# Designing a minibinder against a ribonuclease P protein

How can a small protein grip a surface where lysines and arginines lie among aromatic rings and small polar groups? Charges need partners, greasy surfaces need cover, and any hydrogen bond that water loses needs replacing. The target posing this problem is the ribonuclease P protein component from Peptoniphilaceae. Every structure and binding outcome described here is computed, with nothing measured in the laboratory.

Target sequence: MQEEEKVEKYFQRKLNIKDCYLKKNRDFQRVYSKKRTDGNKTFTLFYKKNGLDYKRVGFVITKKVAKAVWRNKIKRRLREIYRANFDVLKDGYDYVFVVKNQAIELEYKDLEKSFLHLAKRFEKNGKNSKVVN

Starting binder: ESLQDAFDKFLSAHSRYFSAQPKVAAYPGAKPFVEELNSRMGLNDDDDDDDPPPPPPPNVPPDLLAELLAAFDEYQDAIDDFLDAWDAAN

Predicted starting complex, target first:
Amino acid sequence: MQEEEKVEKYFQRKLNIKDCYLKKNRDFQRVYSKKRTDGNKTFTLFYKKNGLDYKRVGFVITKKVAKAVWRNKIKRRLREIYRANFDVLKDGYDYVFVVKNQAIELEYKDLEKSFLHLAKRFEKNGKNSKVVN
Amino acid sequence: ESLQDAFDKFLSAHSRYFSAQPKVAAYPGAKPFVEELNSRMGLNDDDDDDDPPPPPPPNVPPDLLAELLAAFDEYQDAIDDFLDAWDAAN
């Protein structure tokens, strides 16, 4: 099976990729206020049903995670990991990944594994979330 | 600090930051500075992060700028405190 067919399908989804990121402050607030969380060593994940037929993702990286140069590097890697694995997260949800200190220590492949670990766990166990309280 | 207390502070800090942000962004030349603060949080998904942050614009009222920067710092601290509280509870 040719990789060109996978790349073509990916590029069709990538034409809409700008709409698949959280941008508005209000949307972040709405996700946080839902109080649905999950997490692993690399991320704490907030999520909320969004009523759309697609997903949206936001990455939050504080100054305590890394200096500005490393935050930019991690942000680029996470955006690439998200695009490369776009179908793993189910549509119809807004997701906010808050990045922990451990992300600095990971090579790209290990960062990707950690993202996928949490994304696949959410797909299997979305109804058994950890509510804040 | 309990998980609920950390979460309430986190939401309050989020609201404070995003109440201060448009007041500064409304001034000529201030929008790139505000967008840089958002980029440091990962909130802007459209930005090219290779550029250095612009200096604070000189024509923003000092009180508005000071409030924005204080709210930004408090929001960053509240996120980290929440992450610590979440890990301790889970």

The 90-residue binder meets the target with three helices and an aspartate-rich loop. Each variant is made from the incumbent, the best design so far, and compared with it. Changes always refer to binder residues.

## The end of helix 3

What does W86S do near the end of the binder's third helix? Predicted affinity decreases sharply, and the starting design stays. The tryptophan hydrogen-bonds to the target's T37 and lies against its D38, G39, T44 and K130. With serine, the binder cannot be placed with confidence, so no new contacts can be read. The large indole probably acts as an anchor, combining a broad face with a hydrogen-bond donor.

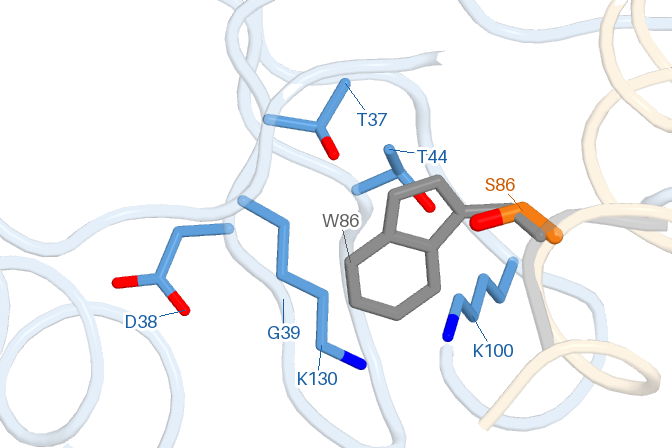
W86S beside target T37, D38, G39 and T44, with the old side chain in gray, the new one in orange and target residues in blue. In every panel, a dashed line is a polar contact in that particular model; the text counts only contacts that most of the models share.

## Helix 1 and the loop after helix 2

How does F18V/L43V/D45G fare, with one change in helix 1 and two in the loop? It is predicted to strengthen binding and becomes the incumbent. The two valines keep their predecessors' partners, target N25 for V18 and target F28 for V43. G45 gives up packing against the target's Y21 and R79 but retains a backbone hydrogen bond to R79. Elsewhere, binder N38 and Y75 gain hydrogen bonds to target N25 and Y32, while two others lapse. Smaller side chains may let the binder settle more closely, though no single change can be credited.

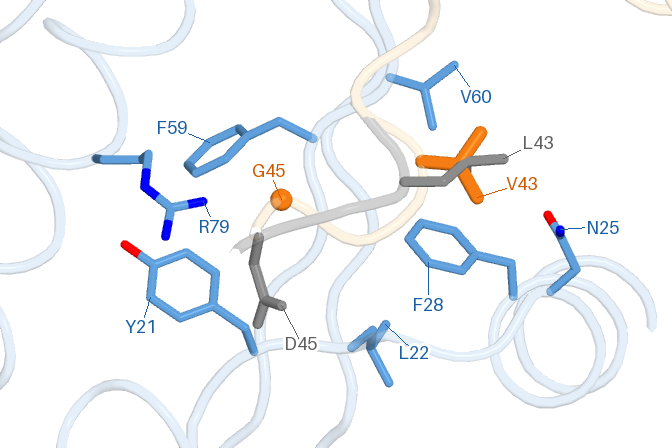
L43V and D45G with target Y21, N25, F28 and R79.

What follows from F7M/P22D, both in helix 1? Predicted affinity increases, and both changes are carried forward. Methionine covers the same target residues as phenylalanine: K35, F46 and V132. Proline has no steady partner, whereas D22 forms a salt bridge with the target's R26, and binder D8 gains another with target K35. Charge pairing on this basic surface is a plausible cause, although removing a proline may also suit the helix.

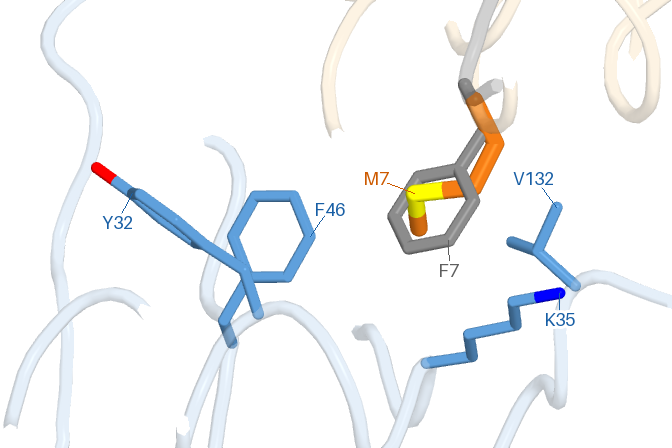
F7M with target Y32, K35, F46 and V132.

## Helices 2 and 3

What is the effect of M41Y/W86T, in helices 2 and 3? The result is a predicted loss, and the incumbent stands. M41 makes a backbone-to-backbone hydrogen bond with the target's I61, but tyrosine only grazes target F59, V60 and I61. Threonine at 86 lacks the hydrogen bond to target T37 and just brushes target T44 and K100. Two attachment points are disturbed together, so their shares are unknown.

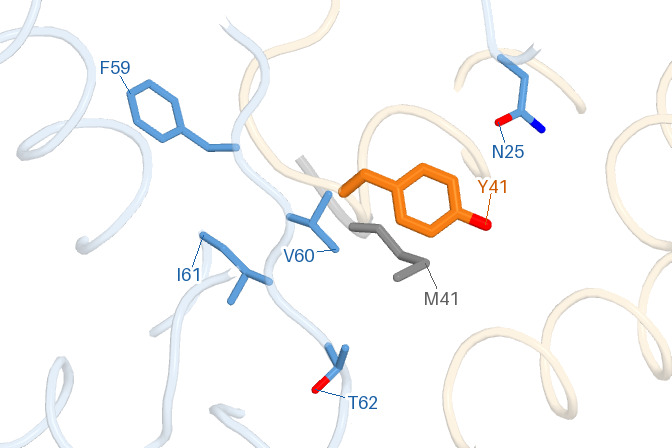
M41Y with target F59, V60 and I61.

## Around the target's N25

Does Q21L in helix 1 alter the prediction? Predicted affinity is about the same, and the change is not kept. Glutamine hydrogen-bonds to the target's N25, which leucine can only skim, and binder H14 also loses its bond to N25. These hydrogen bonds seem to add little net strength, perhaps because water can stand in for them.

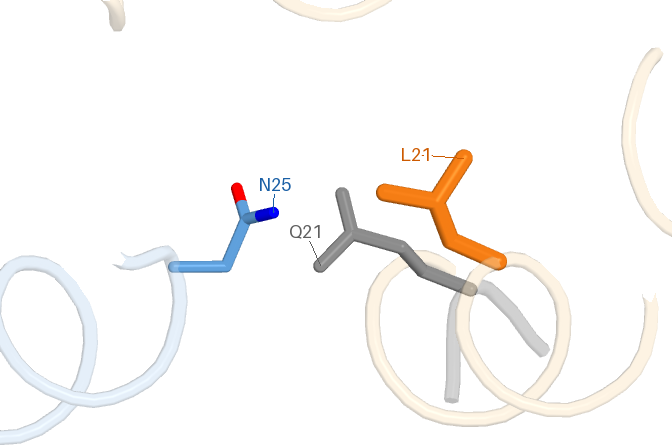
Q21L beside target N25.

## The target's strands and their neighbors

What happens with F82V in helix 3? It is expected to hurt binding and is set aside. Phenylalanine rests against the target's F46, which valine scarcely reaches. Binder F10 loses its contact with that ring too, and hydrogen bonds to target N25 and K75 disappear. Valine may be too small to support the hydrophobic cluster where helices 1 and 3 meet the target.

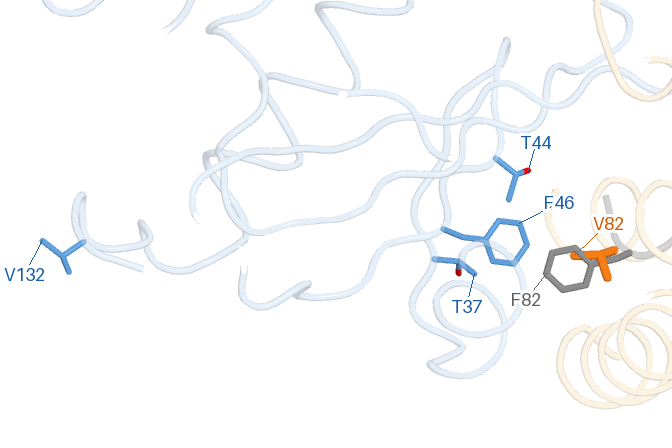
F82V with target T37, T44 and F46.

How does H14T/Y75V/W86F, spanning helices 1 and 3, compare? It brings a large predicted loss and is discarded. H14 hydrogen-bonds to the target's N25 and touches its F28, Q29 and Y32, while threonine keeps only Y32. Valine at 75 loses tyrosine's hydrogen bond and packing with target Y32. F86 remains aromatic but has no donor for target T37 and makes only glancing contact. Each change removes a ring that can both pack and hydrogen-bond, and any of them could contribute.

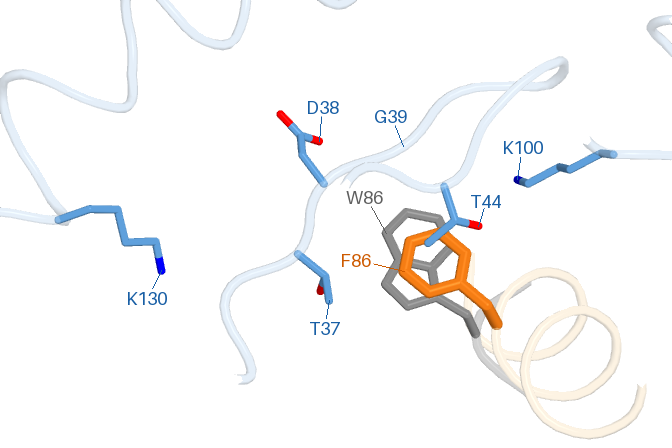
W86F with target T37, D38, G39 and T44.

What does M7L/Q76L/F82V do across the same two helices? Predicted affinity decreases steeply, leaving the incumbent in place. L7 still touches the target's K35 and F46 but not its V132. L76 packs against target T62 and K63, yet cannot make glutamine's hydrogen bond to the K63 backbone. V82 again falls short of target F46. The drop exceeds that of F82V alone, suggesting an added cost from one or both leucines.

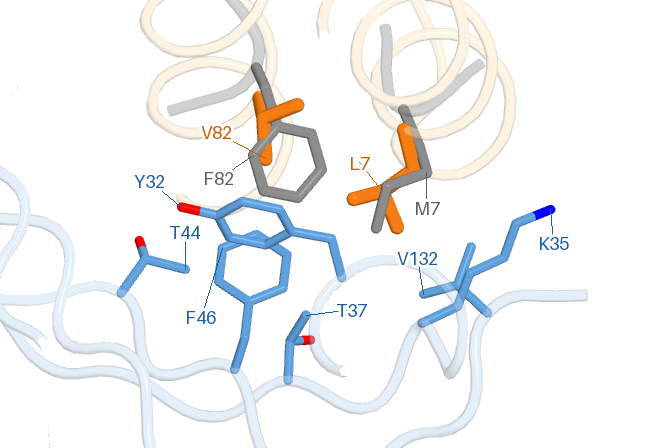
M7L and F82V with target K35, F46 and V132.

And D22Q/M41I/D80Y, with one change in each helix? This variant is predicted to weaken binding greatly and is dropped. No reliable complex emerges, so only the old contacts are known: D22 pairs with target R26, M41 bonds to the backbone of target I61, and D80 hydrogen-bonds to target T62 while touching K64. Losing two negative charges against a basic surface may matter, as may tyrosine's bulk, but neither is isolated.

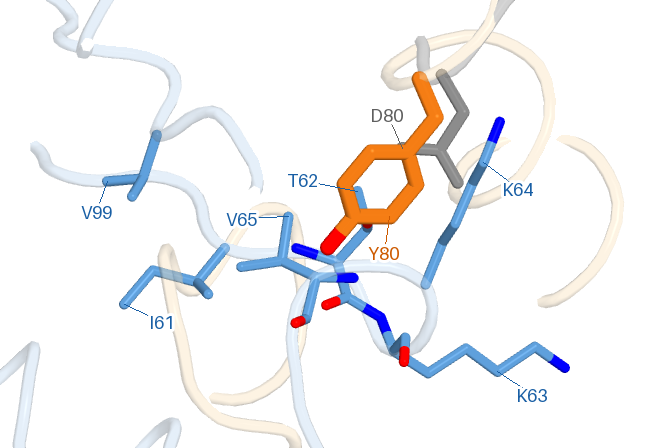
D80Y near target T62, K63 and K64, with the variant laid onto the earlier design's pose.

## The loop and the target's N25 helix

What comes of G42Y, just after helix 2? Predicted affinity increases, making this the new incumbent. Glycine hardly meets the target's F59 and K75. Tyrosine hydrogen-bonds to target N25 and packs against N25, F28 and V60. Its binder neighbor V43 trades target F28 for F59, K75 and R79. The ring appears to fill unused hydrophobic space while its hydroxyl finds a polar partner, outweighing a lost hydrogen bond between binder S39 and target K75.

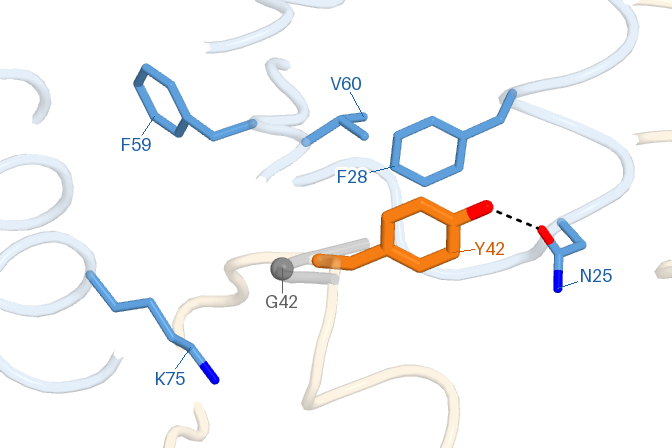
G42Y with target N25, F28, F59, V60 and K75.

How does Y17W in helix 1 turn out? The prediction is essentially level, so tyrosine stays. Y17 lies against the target's N25, whereas tryptophan makes only slight contact, and binder H14 and N38 lose their hydrogen bonds to N25. The larger ring finds no new partner, and those lost bonds again appear to cost little.

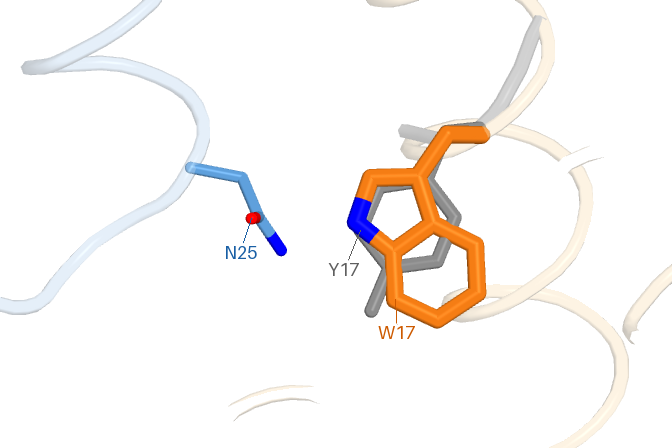
Y17W beside target N25.

## Charged and hydrophobic patches

What is the outcome of D22N/F82T, in helices 1 and 3? The pair is expected to hurt binding and is not retained. Asparagine resembles aspartate in shape but lacks its charge, and the salt bridge to target R26 vanishes. Threonine, small and polar, hardly touches the target's F46. Either change could be responsible, and the second echoes the result with the similarly sized valine.

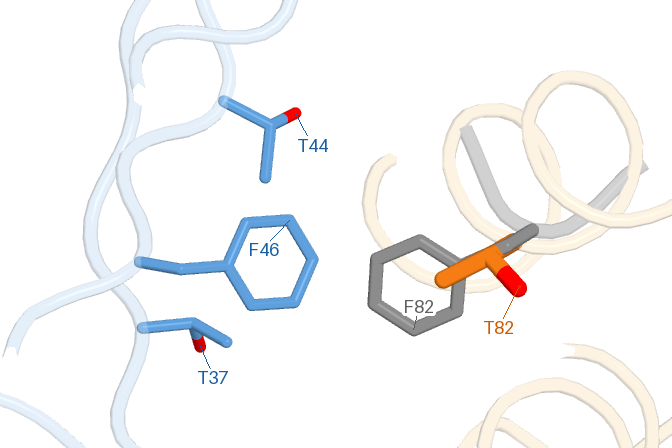
F82T with target T37, T44 and F46.

How does F10T/M41L/D46W fare, in helix 1, helix 2 and the loop? There is a large predicted loss, and the incumbent holds. F10 packs against target Y32 and F46, M41 bonds to the backbone of target I61, and D46 forms salt bridges with target K18 and K23. None of the replacements keeps a steady contact. Aromatic packing, backbone pairing and charge pairing all go at once, so their costs cannot be separated.

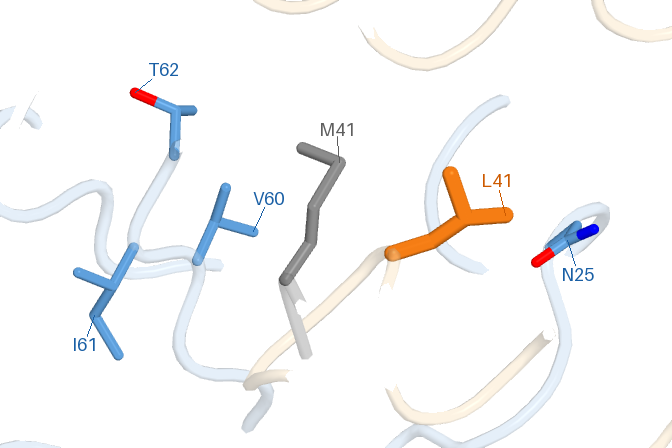
M41L with target V60, I61 and T62.

## Along helix 3

What does F82I do on its own? Predicted affinity hardly moves, and phenylalanine is retained. Isoleucine only grazes the target's F46, and binder Q76 and D80 lose hydrogen bonds to target K63 and T62. The contacts do not explain why it fares better than valine. Its extra carbon may preserve enough hydrophobic bulk, though the two were tried on different incumbents.

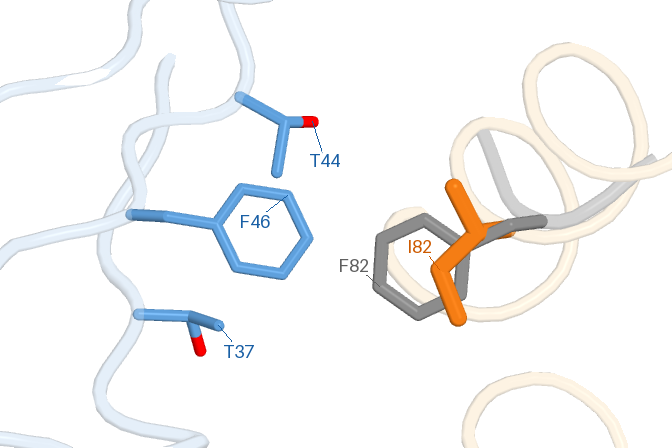
F82I with target T37, T44 and F46.

What about L83G/D87S, further along the helix? Predicted binding is little changed, and neither change is adopted. Glycine gives up most of leucine's packing against target T44, V98 and K100. Serine replaces the salt bridge to target K100 with a hydrogen bond. Binder I79 now reaches target Y32 and V98, and binder F82 reaches target T37, which may compensate.

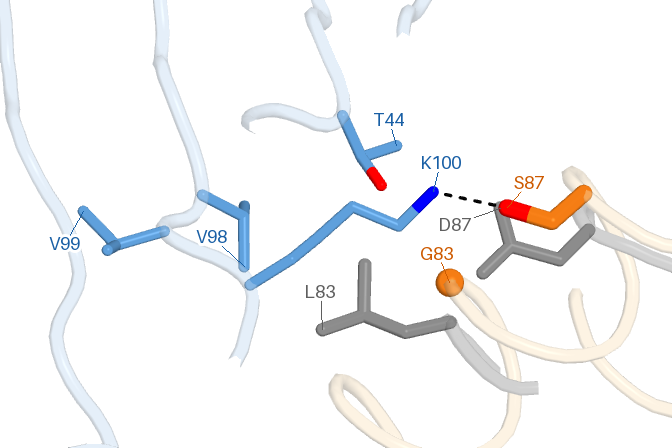
L83G and D87S with target T44, V98 and K100.

## The N-terminus and helices 1 and 2

What results from S2T/Q21N/M41V? There is no clear predicted gain or loss, so the incumbent remains. Neither residue at position 2 has a steady target contact. The shorter N21 loses glutamine's hydrogen bond to target N25, while V41 preserves the backbone bond to target I61. Methionine itself thus seems dispensable, and the backbone's placement may matter more.

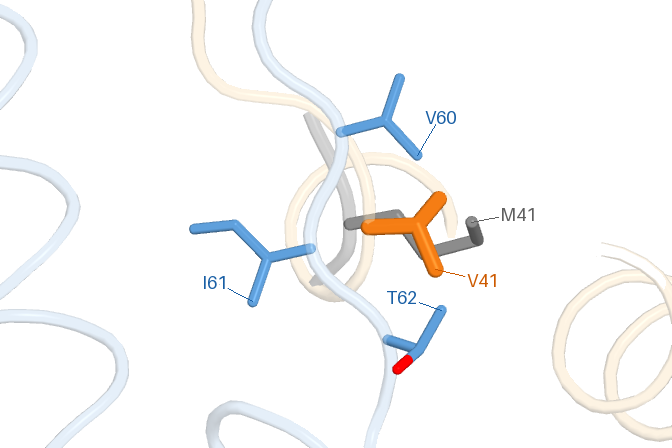
M41V with target V60, I61 and T62.

## What this target wants

The best design carries F7M/F18V/P22D/G42Y/L43V/D45G. It has a confidently modelled interface and is predicted to bind far more strongly than the starting binder.

Final sequence: ESLQDAMDKFLSAHSRYVSAQDKVAAYPGAKPFVEELNSRMYVNGDDDDDDPPPPPPPNVPPDLLAELLAAFDEYQDAIDDFLDAWDAAN

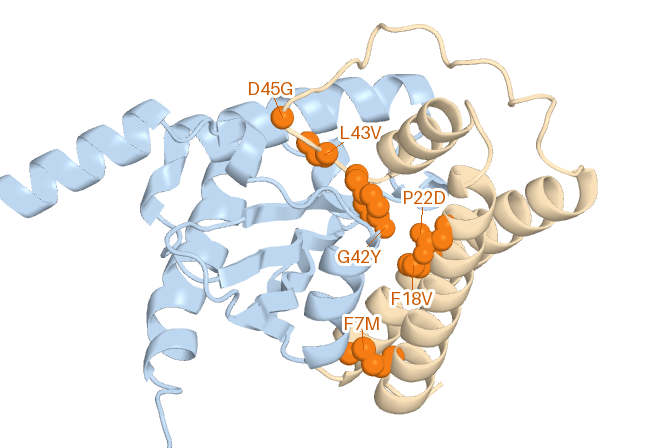
The whole final complex, with the target in pale blue, the binder in pale orange and side chains that differ from the start as orange spheres.

The predictions favor two rings that both pack and hydrogen-bond: binder W86 against target T37 to G39 and T44, and binder Y42 among target N25, F28 and V60. Single changes support both. They also favor a sizeable hydrophobic residue, phenylalanine or isoleucine, at binder position 82 near target F46.

Combined changes give less direct support for binder F10, H14 and Y75 around target Y32, for polar Q76 and D80 beside target K63 and T62, and for aspartates at 22 and 46 facing target R26, K18 and K23. Binder position 41 can be methionine or valine, both of which keep the backbone bond to target I61. Positions 2, 17, 21, 83 and 87 tolerate the replacements tried.

The predictions argue against shrinking W86, putting a residue as small as valine at 82 and, more tentatively, removing the binder's negative charges opposite target R26, K18 and K23. Extra bulk is favored where it finds a surface to cover and a polar partner to meet.